The target was a putative 3-methyladenine DNA glycosylase from a Chloroflexota bacterium.

Target sequence: MAEASKRLPRAFYARPTVEVARDMLGKLLVHVAEDGLQRVGRIVETEAYVGPDDAASHARVGRKGRAAVMYGKAGVAYVFFIYGMHYCFNVVTEREDYPGAVLVRAIEPQDPATRGNGPALVCRALHIDRASNGLDLVESNLCMLDAPHIPDPNVRVGPRVNVEYAGAWADKPWRFWIADSAHVSRPRNNGHVFDASMVGLSTGGNGAS

Starting minibinder: MKIKVELDLKDPKDLERYKKLKELKDISGSEGVSVAKKDGSIGLVEVDDDFDPEFYKVFESIMK

The predicted pose of the binder on its target:
């Protein structure tokens, strides 16, 4: 970039989860792991998990087990291990004691030899693992850097992947991706052009949301 | 070698297998696995013989 990118402040994450998920598109996820190497990926696909009433969220069981991280302060990493082989990376949103989180489903890695088009591939590409759980993106070696806002015409919205068990919550339009990115995971043909009213965000003149 | 499995989605064990395999494919970003439905009651799962050995271990565990 022509100018140095800035680490996103806590205020970026301390907002409604759906707004954060949409605004994370295009931002740079950066990790300097224990090997001392910097790894970078541009976020191209996200999902919002919105509060304790969201039947698709790990937080649906309350503040216990691995979901307890989601109740912490905004900007903290929530990393979980699944199927004995895969990590998934989320960032906590909203406010302490309210469990919002954004899953990063896909990135465009800076290293062109590396794939990032799925949740586990994000973590492999950036060396995100169990040690990353609970890291504060505002203060640690795992962070997100600001980048140009992706305009609404270039953002797609659709249902979250593999949440059919969540009943009516499975239909919520809380997955966001960059329309023409080759790095978006599948499926990508079930989306609509982003409109803030479609996802329950206010489009009024006062800027609330 | 390709592994092809039909799952009877009216059988609770097969429905659970289908859901796990669908999620595993999505999370892993695997291109050597396909998961689909036929008629809403039959899950079709195919695994390419060039797949990751660790994936195969997880696959076997899901199938028992």
């Amino acid at each position: 970039m022509a100018e140095a990118s800035k680490r996103l402040p806590r205020a970026f994450y301390a907002r409604p989860t759906v707004e954060v998920a949409r605004d994370m598109l295009g931002k740079l996820l950066v990790h300097v792991a224990e090997d001392g190497l910097q790894r970078v990926g541009r976020i191209v696909e996200t999902e919002a998990y919105v509060g304790p009433d969201d039947a698709a969220s790990h937080a649906r069981v309350g503040r216990k087990g691995r979901a307890a991280v989601m109740y912490g302060k905004a900007g903290v990493a929530y990393v979980f291990f699944i199927y004995g082989m895969h990590y998934c990376f989320n960032v906590v949103t909203e406010r302490e004691d309210y469990p919002g989180a954004v899953l990063v489903r896909a990135i465009e890695p800076q290293d062109p030899a590396t794939r990032g088009n799925g949740p586990a591939l994000v973590c492999r590409a950036l060396h995100i693992d169990r040690a990353s759980n609970g890291l504060d993106l505002v203060e640690s070696n795992l962070c997100m850097l600001d980048a140009p806002h992706i305009p609404d015409p270039n953002v797609r919205v659709g249902p979250r992947v593999n949440v059919e068990y969540a009943g009516a919550w499975a239909d919520k339009p809380w997955r966001f991706w960059i329309a023409d990115s080759a790095h978006v995971s599948r499926p990508r043909n079930n989306g609509h052009v982003f409109d803030a009213s479609m996802v329950g965000l206010s489009t009024g003149g006062n800027g609330a949301s | 070698m390709k592994i092809k499995v039909e799952l009877d989605l009216k059988d609770p064990k097969d429905l659970e297998r289908y859901k796990k395999l669908k999620e595993l494919k999505d999370i892993s970003g695997s291109e050597g696995v396909s998961v689909a439905k036929k008629d809403g009651s039959i899950g079709l799962v195919e695994v390419d013989d060039d797949f990751d050995p660790e994936f195969y271990k997880v696959f076997e565990s899901i199938m028992k």

Every structure here, and every gain, loss or tie, was computed rather than measured.

## Round 1: Asp26 and Ile27

The binder received isoleucine in place of Asp26 and valine in place of Ile27, both in its first helix. Asp26 had formed a salt bridge with target Arg105 and touched Val161. Ile27 had nestled against target Ile82, His86, Cys88 and Ala120, sharing a backbone hydrogen bond with the last.

Bearing these substitutions, the binder was predicted to bind less strongly, so the starting design remained the baseline. No reliable pose emerged, though valine may have underfilled that largely nonpolar pocket.

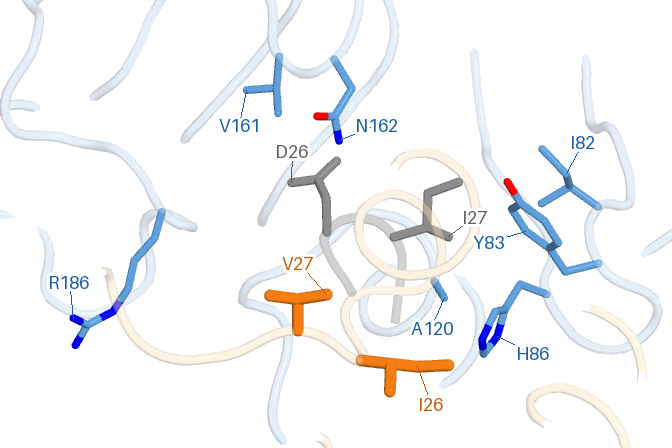
Ile26 and Val27 overlaid on the earlier pose, with old side chains gray, new ones orange, and target residues including Ile82, Ala120 and Val161 blue. The close-ups each come from a single predicted structure, whose polar contacts are dashed; the discussion ignores those that don't recur across predictions.

## Round 2: Ile27 and Glu54

Next came methionine in place of the pocket residue Ile27, and isoleucine in place of Glu54, which had grazed target Met85 from the second helix.

The computed result was weaker binding, and both edits were dropped. The pose was uncertain, but long, flexible methionine perhaps fitted the pocket less well.

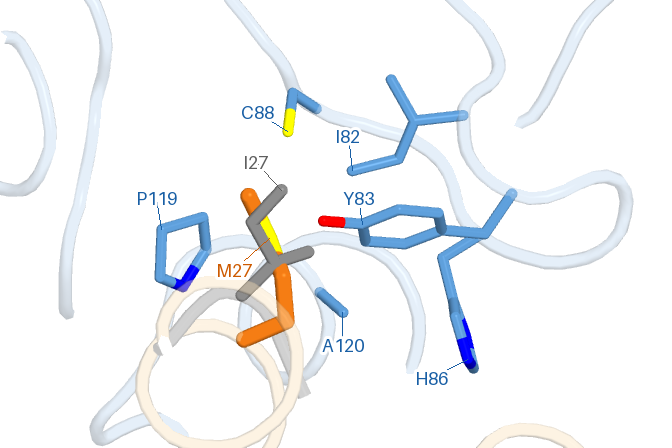
Methionine at binder position 27, with target Ile82, His86, Cys88 and Ala120.

## Round 3: Glu23 and Asp26

Lysine went in place of Glu23, which had hydrogen-bonded to target Tyr83, and arginine in place of Asp26, the partner of target Arg105.

With these charge reversals, the binder likely ranked far below the baseline, which stood. It could not be placed reliably, and repulsion from target Arg105 was one possible cause.

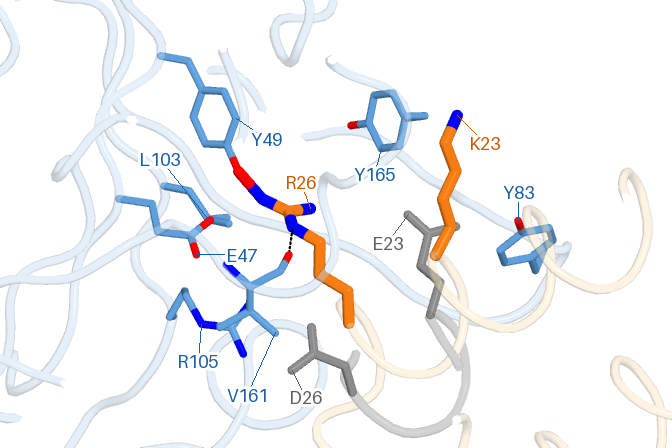
Binder Lys23 and Arg26, with target Tyr83, Arg105 and Val161.

## Round 4: Asp26 and Phe55

This round put alanine in place of the salt-bridging Asp26, and tyrosine in place of Phe55, a second-helix residue that had brushed target Met85.

Modeling suggested that the binder lost affinity, and neither edit was kept. Without a trustworthy pose, there were no contacts to explain why.

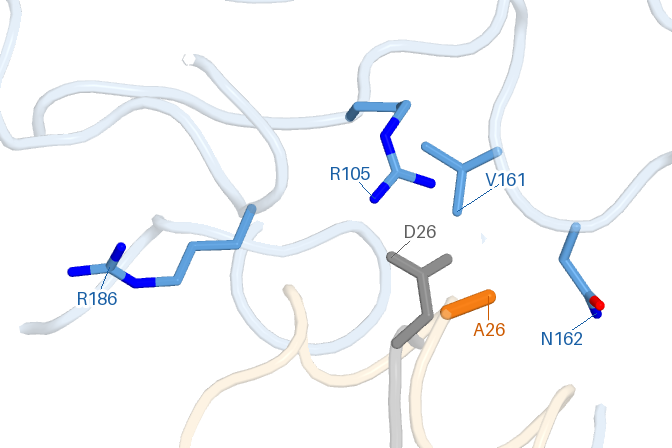
Alanine at binder position 26, with target Arg105, Val161 and Asn162.

## Round 5: Ile27 and Ser30

The edits were leucine in place of Ile27, in the pocket, and glycine in place of Ser30, a loop residue without a regular target partner.

Carrying both, the binder was predicted to bind more strongly and became the baseline. Leu27 lay against target Ile82, Tyr83 and Ala120 and kept the backbone bond. Binder Gly30 only grazed target Arg186, but neighboring Gly29 gained a backbone hydrogen bond to that arginine, and binder Phe55 reached target His86. Leucine's shape, glycine's flexibility or both may have helped.

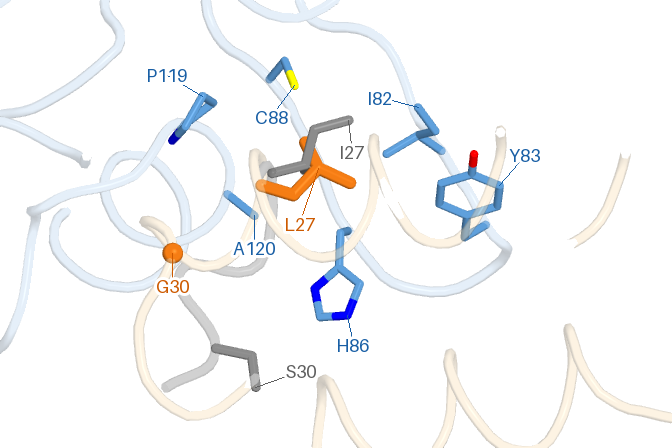
Binder Leu27 and Gly30, with target Ile82, Tyr83 and Ala120.

## Round 6: Leu24 and Asp52

Histidine went in place of Leu24, a first-helix residue now lacking steady contact, and glutamate in place of Asp52, a loop residue salt-bridged to target Arg124.

The calculation gave weaker binding, so the baseline stayed. Glu52 kept the bridge, and His24 touched target Met85 and hydrogen-bonded to His86. However, binder Leu27 lost its packing with target Ile82 and Ala120, which may have offset those gains.

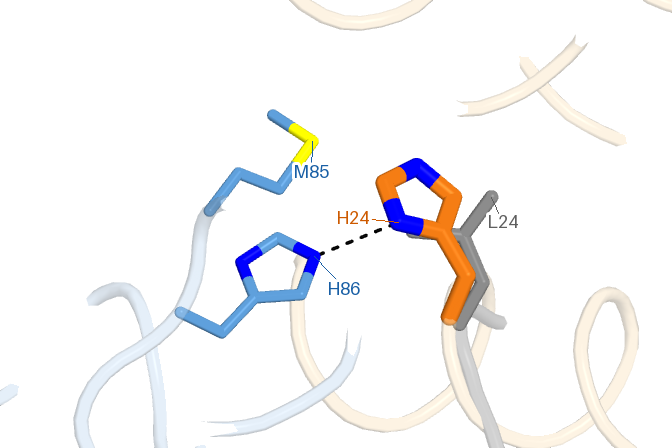
Histidine at binder position 24, with target Met85 and His86.

## Round 7: Lys20 and Asp26

The first helix took isoleucine in place of both Lys20, which had rested on target Tyr83, and Asp26, still paired with target Arg105.

With these edits, the binder likely ranked alongside the baseline, which was retained. Ile20 still touched target Tyr83, while Ile26 gave up the salt bridge and met target Asn162. The bridge seemed dispensable here, perhaps because binder Leu24 picked up contacts with target Tyr83, Met85 and His86.

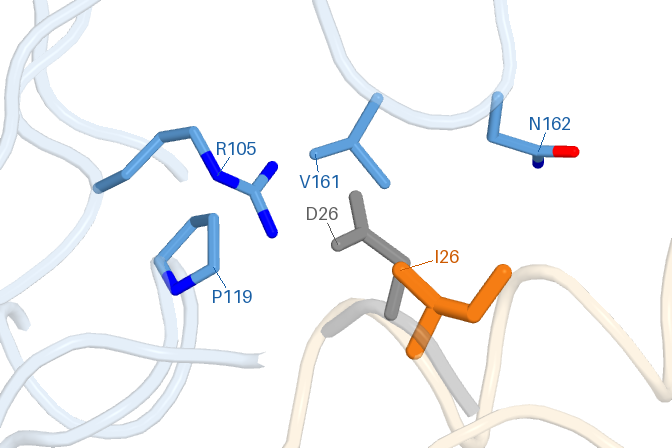
Isoleucine at binder position 26, with target Arg105 and Asn162.

## Round 8: Leu27 and Glu31

Glutamate went in place of the pocket's occupant, Leu27, and glutamine in place of Glu31, a loop residue that had engaged target Arg115 and Asn117.

Modeling suggested a large loss of affinity, and the pair was discarded. No dependable pose resulted, but burying a charge among nonpolar side chains would plausibly be costly.

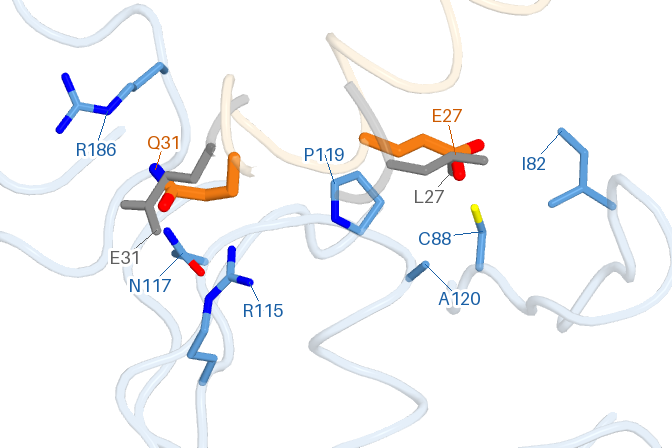
Binder Glu27 and Gln31 overlaid on the earlier pose, with target Ile82, Arg115, Asn117 and Ala120.

## Round 9: Leu27 and Val58

The binder took phenylalanine in place of Leu27, which had contacted target Ile82, Tyr83 and Ala120, and isoleucine in place of second-helix Val58, which had touched target Tyr83 and Met85.

So substituted, it was predicted to bind far less strongly and was set aside. Its placement was unresolved, though the ring may have been too bulky for the pocket.

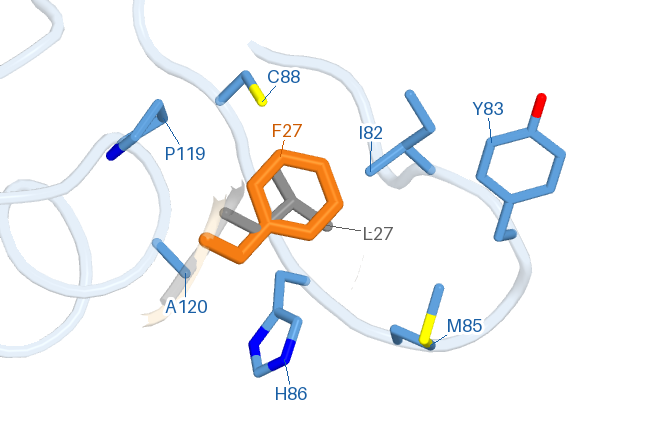
Phenylalanine at binder position 27, with target Ile82, Tyr83 and Ala120.

## Round 10: Lys25 and Asp48

Tyrosine went in place of Lys25 in the first helix, and serine in place of Asp48 in the third strand. Neither original had consistently touched the target.

The computed outcome was tighter binding, and both edits joined the baseline. Tyr25 lay against target Arg186 and Pro187, both good surfaces for an aromatic ring, while Ser48 found no partner. That made tyrosine the likelier contributor, though it was never tested alone. The gain came despite losing binder Glu31's bridge to target Arg115 and some packing on target Met85.

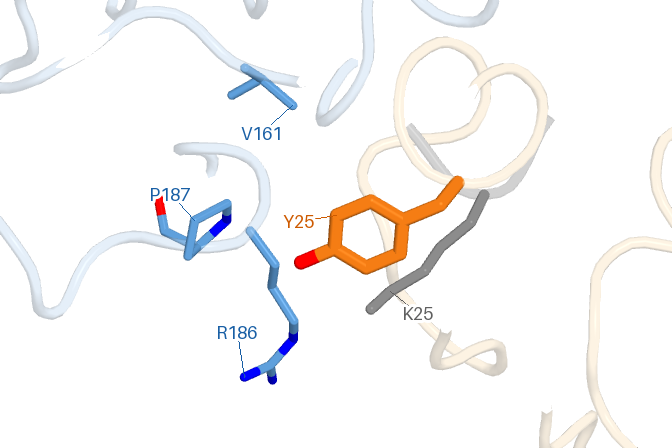
Tyrosine at binder position 25, with target Val161, Arg186 and Pro187.

## Round 11: Leu27 and Phe55

This round combined phenylalanine in place of Leu27, beside target Ile82 and Ala120, with histidine in place of Phe55, which now covered target His86, Ala120 and Leu121.

With this pair, the binder likely ranked far below the baseline, which held. There was no credible pose. Both designs with Phe27 had fared badly, suggesting crowding, although polar histidine could also have weakened the neighboring patch.

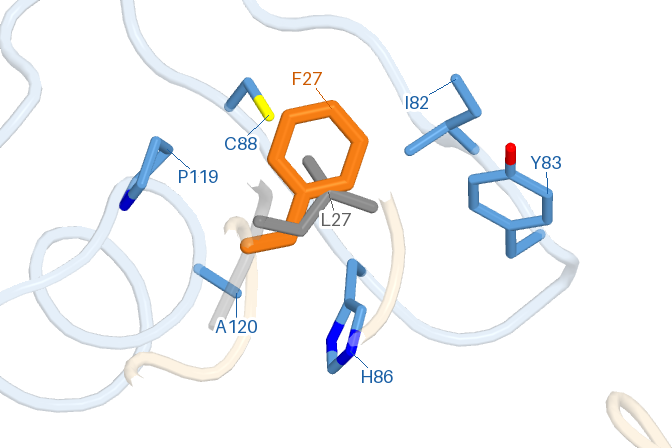
Phenylalanine at binder position 27, with target Ile82, Cys88 and Ala120.

## Round 12: Val33 and Ala36

The second strand received isoleucine in place of Val33 and serine in place of Ala36, neither of which had a lasting target contact.

Modeling suggested that the binder gained affinity, making this the baseline. The new residues also stayed off the target, while binder Tyr25 added contact with target Val161. The contacts explained little, though a subtle adjustment of the binder's fold was possible.

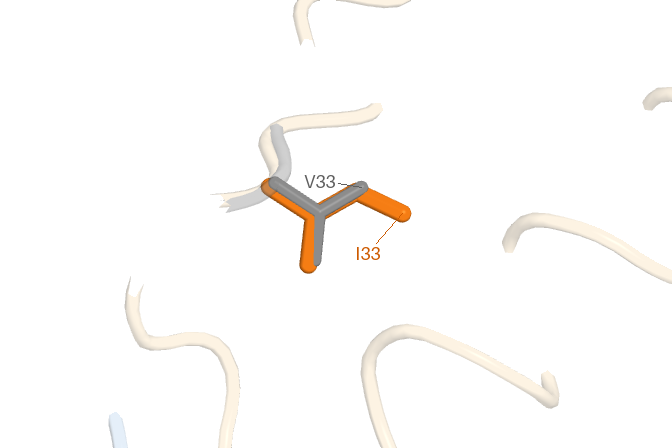
Isoleucine at binder position 33, with no target residue near enough to draw.

## Round 13: Ser28 and Gly29

Glutamine went in place of Ser28, which had skimmed target Asn117, Gly118 and Leu121, and tyrosine in place of Gly29, whose backbone had bonded to that of target Arg186.

Bearing these, the binder was predicted to bind much less strongly, and neither was kept. Gln28 hydrogen-bonded to target His86 and Tyr29 to target Arg115, but the pose shifted and the Arg186 backbone bond vanished. The end of the helix probably lacked room for the added bulk.

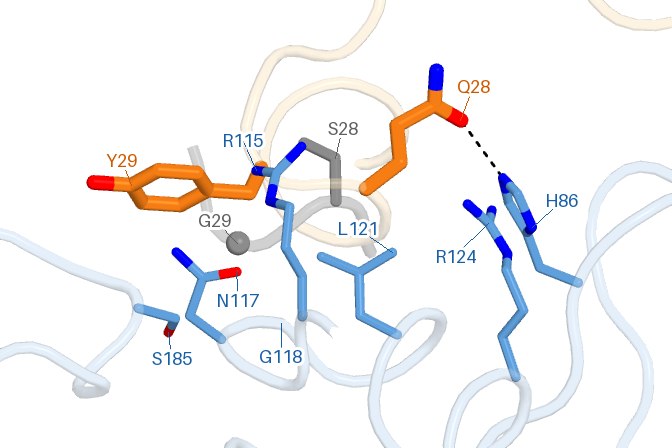
Binder Gln28 and Tyr29, with target His86, Arg115, Asn117 and Ser185.

## Round 14: Lys20 and Gly29

The edits were isoleucine in place of Lys20, which had contacted target Tyr83, and glutamate in place of Gly29, the backbone partner of target Arg186.

Computed binding was far weaker, leaving the baseline unchanged, and no pose was convincing. Since Ile20 had been tolerated in round 7, suspicion fell on losing glycine, which may let the loop approach the target closely.

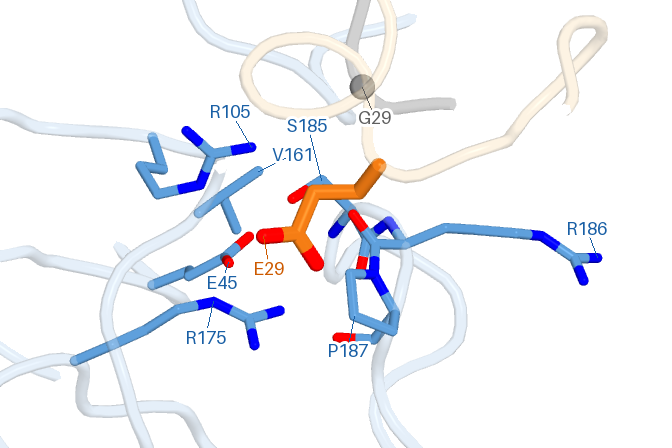
Binder Glu29 overlaid on the earlier pose, with target Ser185, Arg186 and Pro187.

## Round 15: Glu23 and Asp52

Proline went in place of Glu23, which had hydrogen-bonded to target Tyr83, and serine in place of Asp52, the partner of target Arg124.

With both, the binder likely ranked far below the baseline and was dropped. Its pose was unclear. Proline may have disrupted the first helix, and serine could not supply a salt bridge.

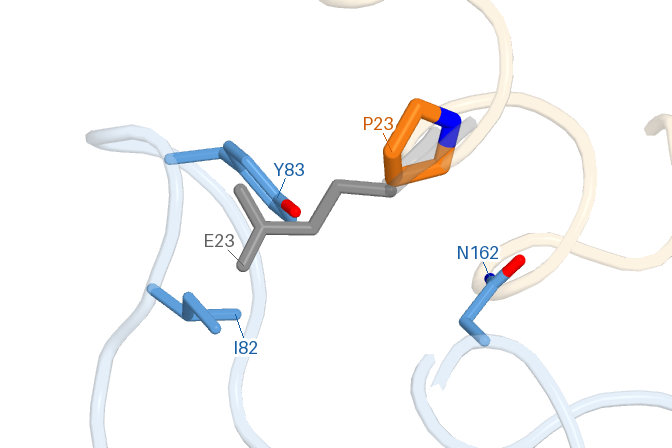
Proline at binder position 23, with target Ile82, Tyr83 and Asn162.

## Round 16: Asp26 and Val58

The binder received asparagine in place of Asp26, bridged to target Arg105, and threonine in place of Val58, which had leaned on target Tyr83.

Modeling suggested that it roughly retained its affinity, and the baseline stayed. Asn26 still hydrogen-bonded to target Arg105 and touched Val161 and Asn162. Thr58 held on to target Tyr83 and added a hydrogen bond to His86. Both replacements preserved shape, which probably made them tolerable.

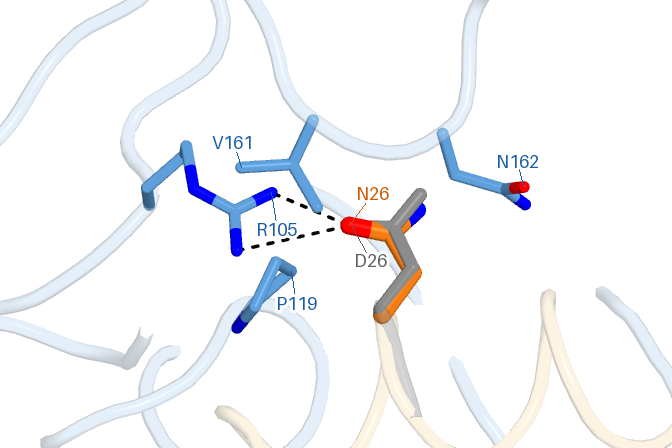
Asparagine at binder position 26, with target Arg105, Val161 and Asn162.

## Round 17: Glu31 and Phe55

Glutamine went in place of Glu31, by now salt-bridged to target Arg186, and tyrosine in place of Phe55, which had covered target His86, Ala120 and Leu121.

Bearing these substitutions, the binder was predicted to bind far less strongly, and neither was adopted. Gln31 traded the bridge for a hydrogen bond to target Asn117. Tyr55 hydrogen-bonded to target His86 but left Ala120. The lost charge pair, the altered ring packing or both could have been responsible.

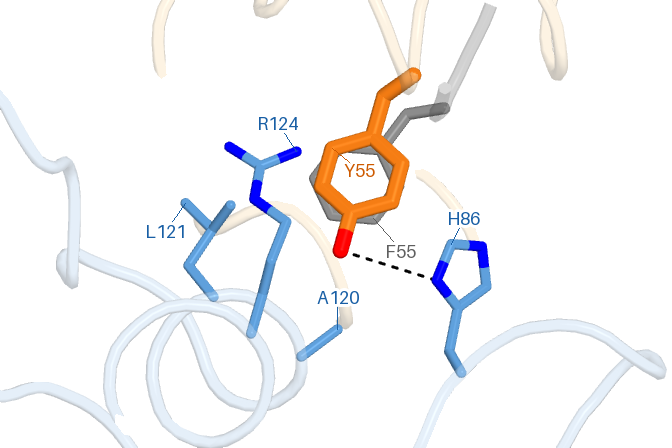
Tyrosine at binder position 55, with target His86, Ala120 and Leu121.

## What the predictions favored

The best design came from round 12 and was predicted to bind far better than the start. It carried Tyr25, Leu27, Gly30, Ile33, Ser36 and Ser48.

Final sequence: MKIKVELDLKDPKDLERYKKLKELYDLSGGEGISVSKKDGSIGLVEVSDDFDPEFYKVFESIMK

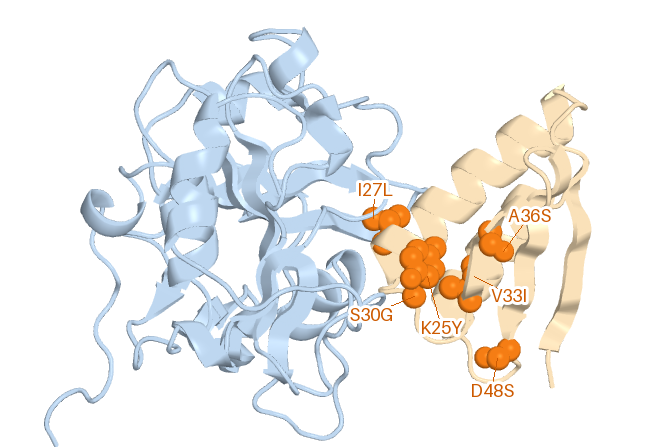
The final complex, with the target pale blue, the binder pale orange and side chains differing from the start as orange spheres.

The predictions favored a binder helix presenting leucine at 27 to target Ile82, Tyr83 and Ala120, and tyrosine at 25 to target Val161, Arg186 and Pro187. Binder Lys20, Glu23 and Val58 gathered around target Tyr83, Phe55 supplied a nonpolar ring for target His86, Ala120 and Leu121, and glycine at 29 brought the loop backbone to target Arg186. Acidic binder residues at 26, 31 and 52 met target arginines, although designs with asparagine or isoleucine at 26 could match their baseline.

Because edits came in pairs, individual blame remained uncertain. Still, the predictions disfavored designs with smaller, longer, charged or aromatic side chains at 27, bulk at 28 and 29, proline at 23, positive charges at 23 and 26 together, or a more polar ring at 55.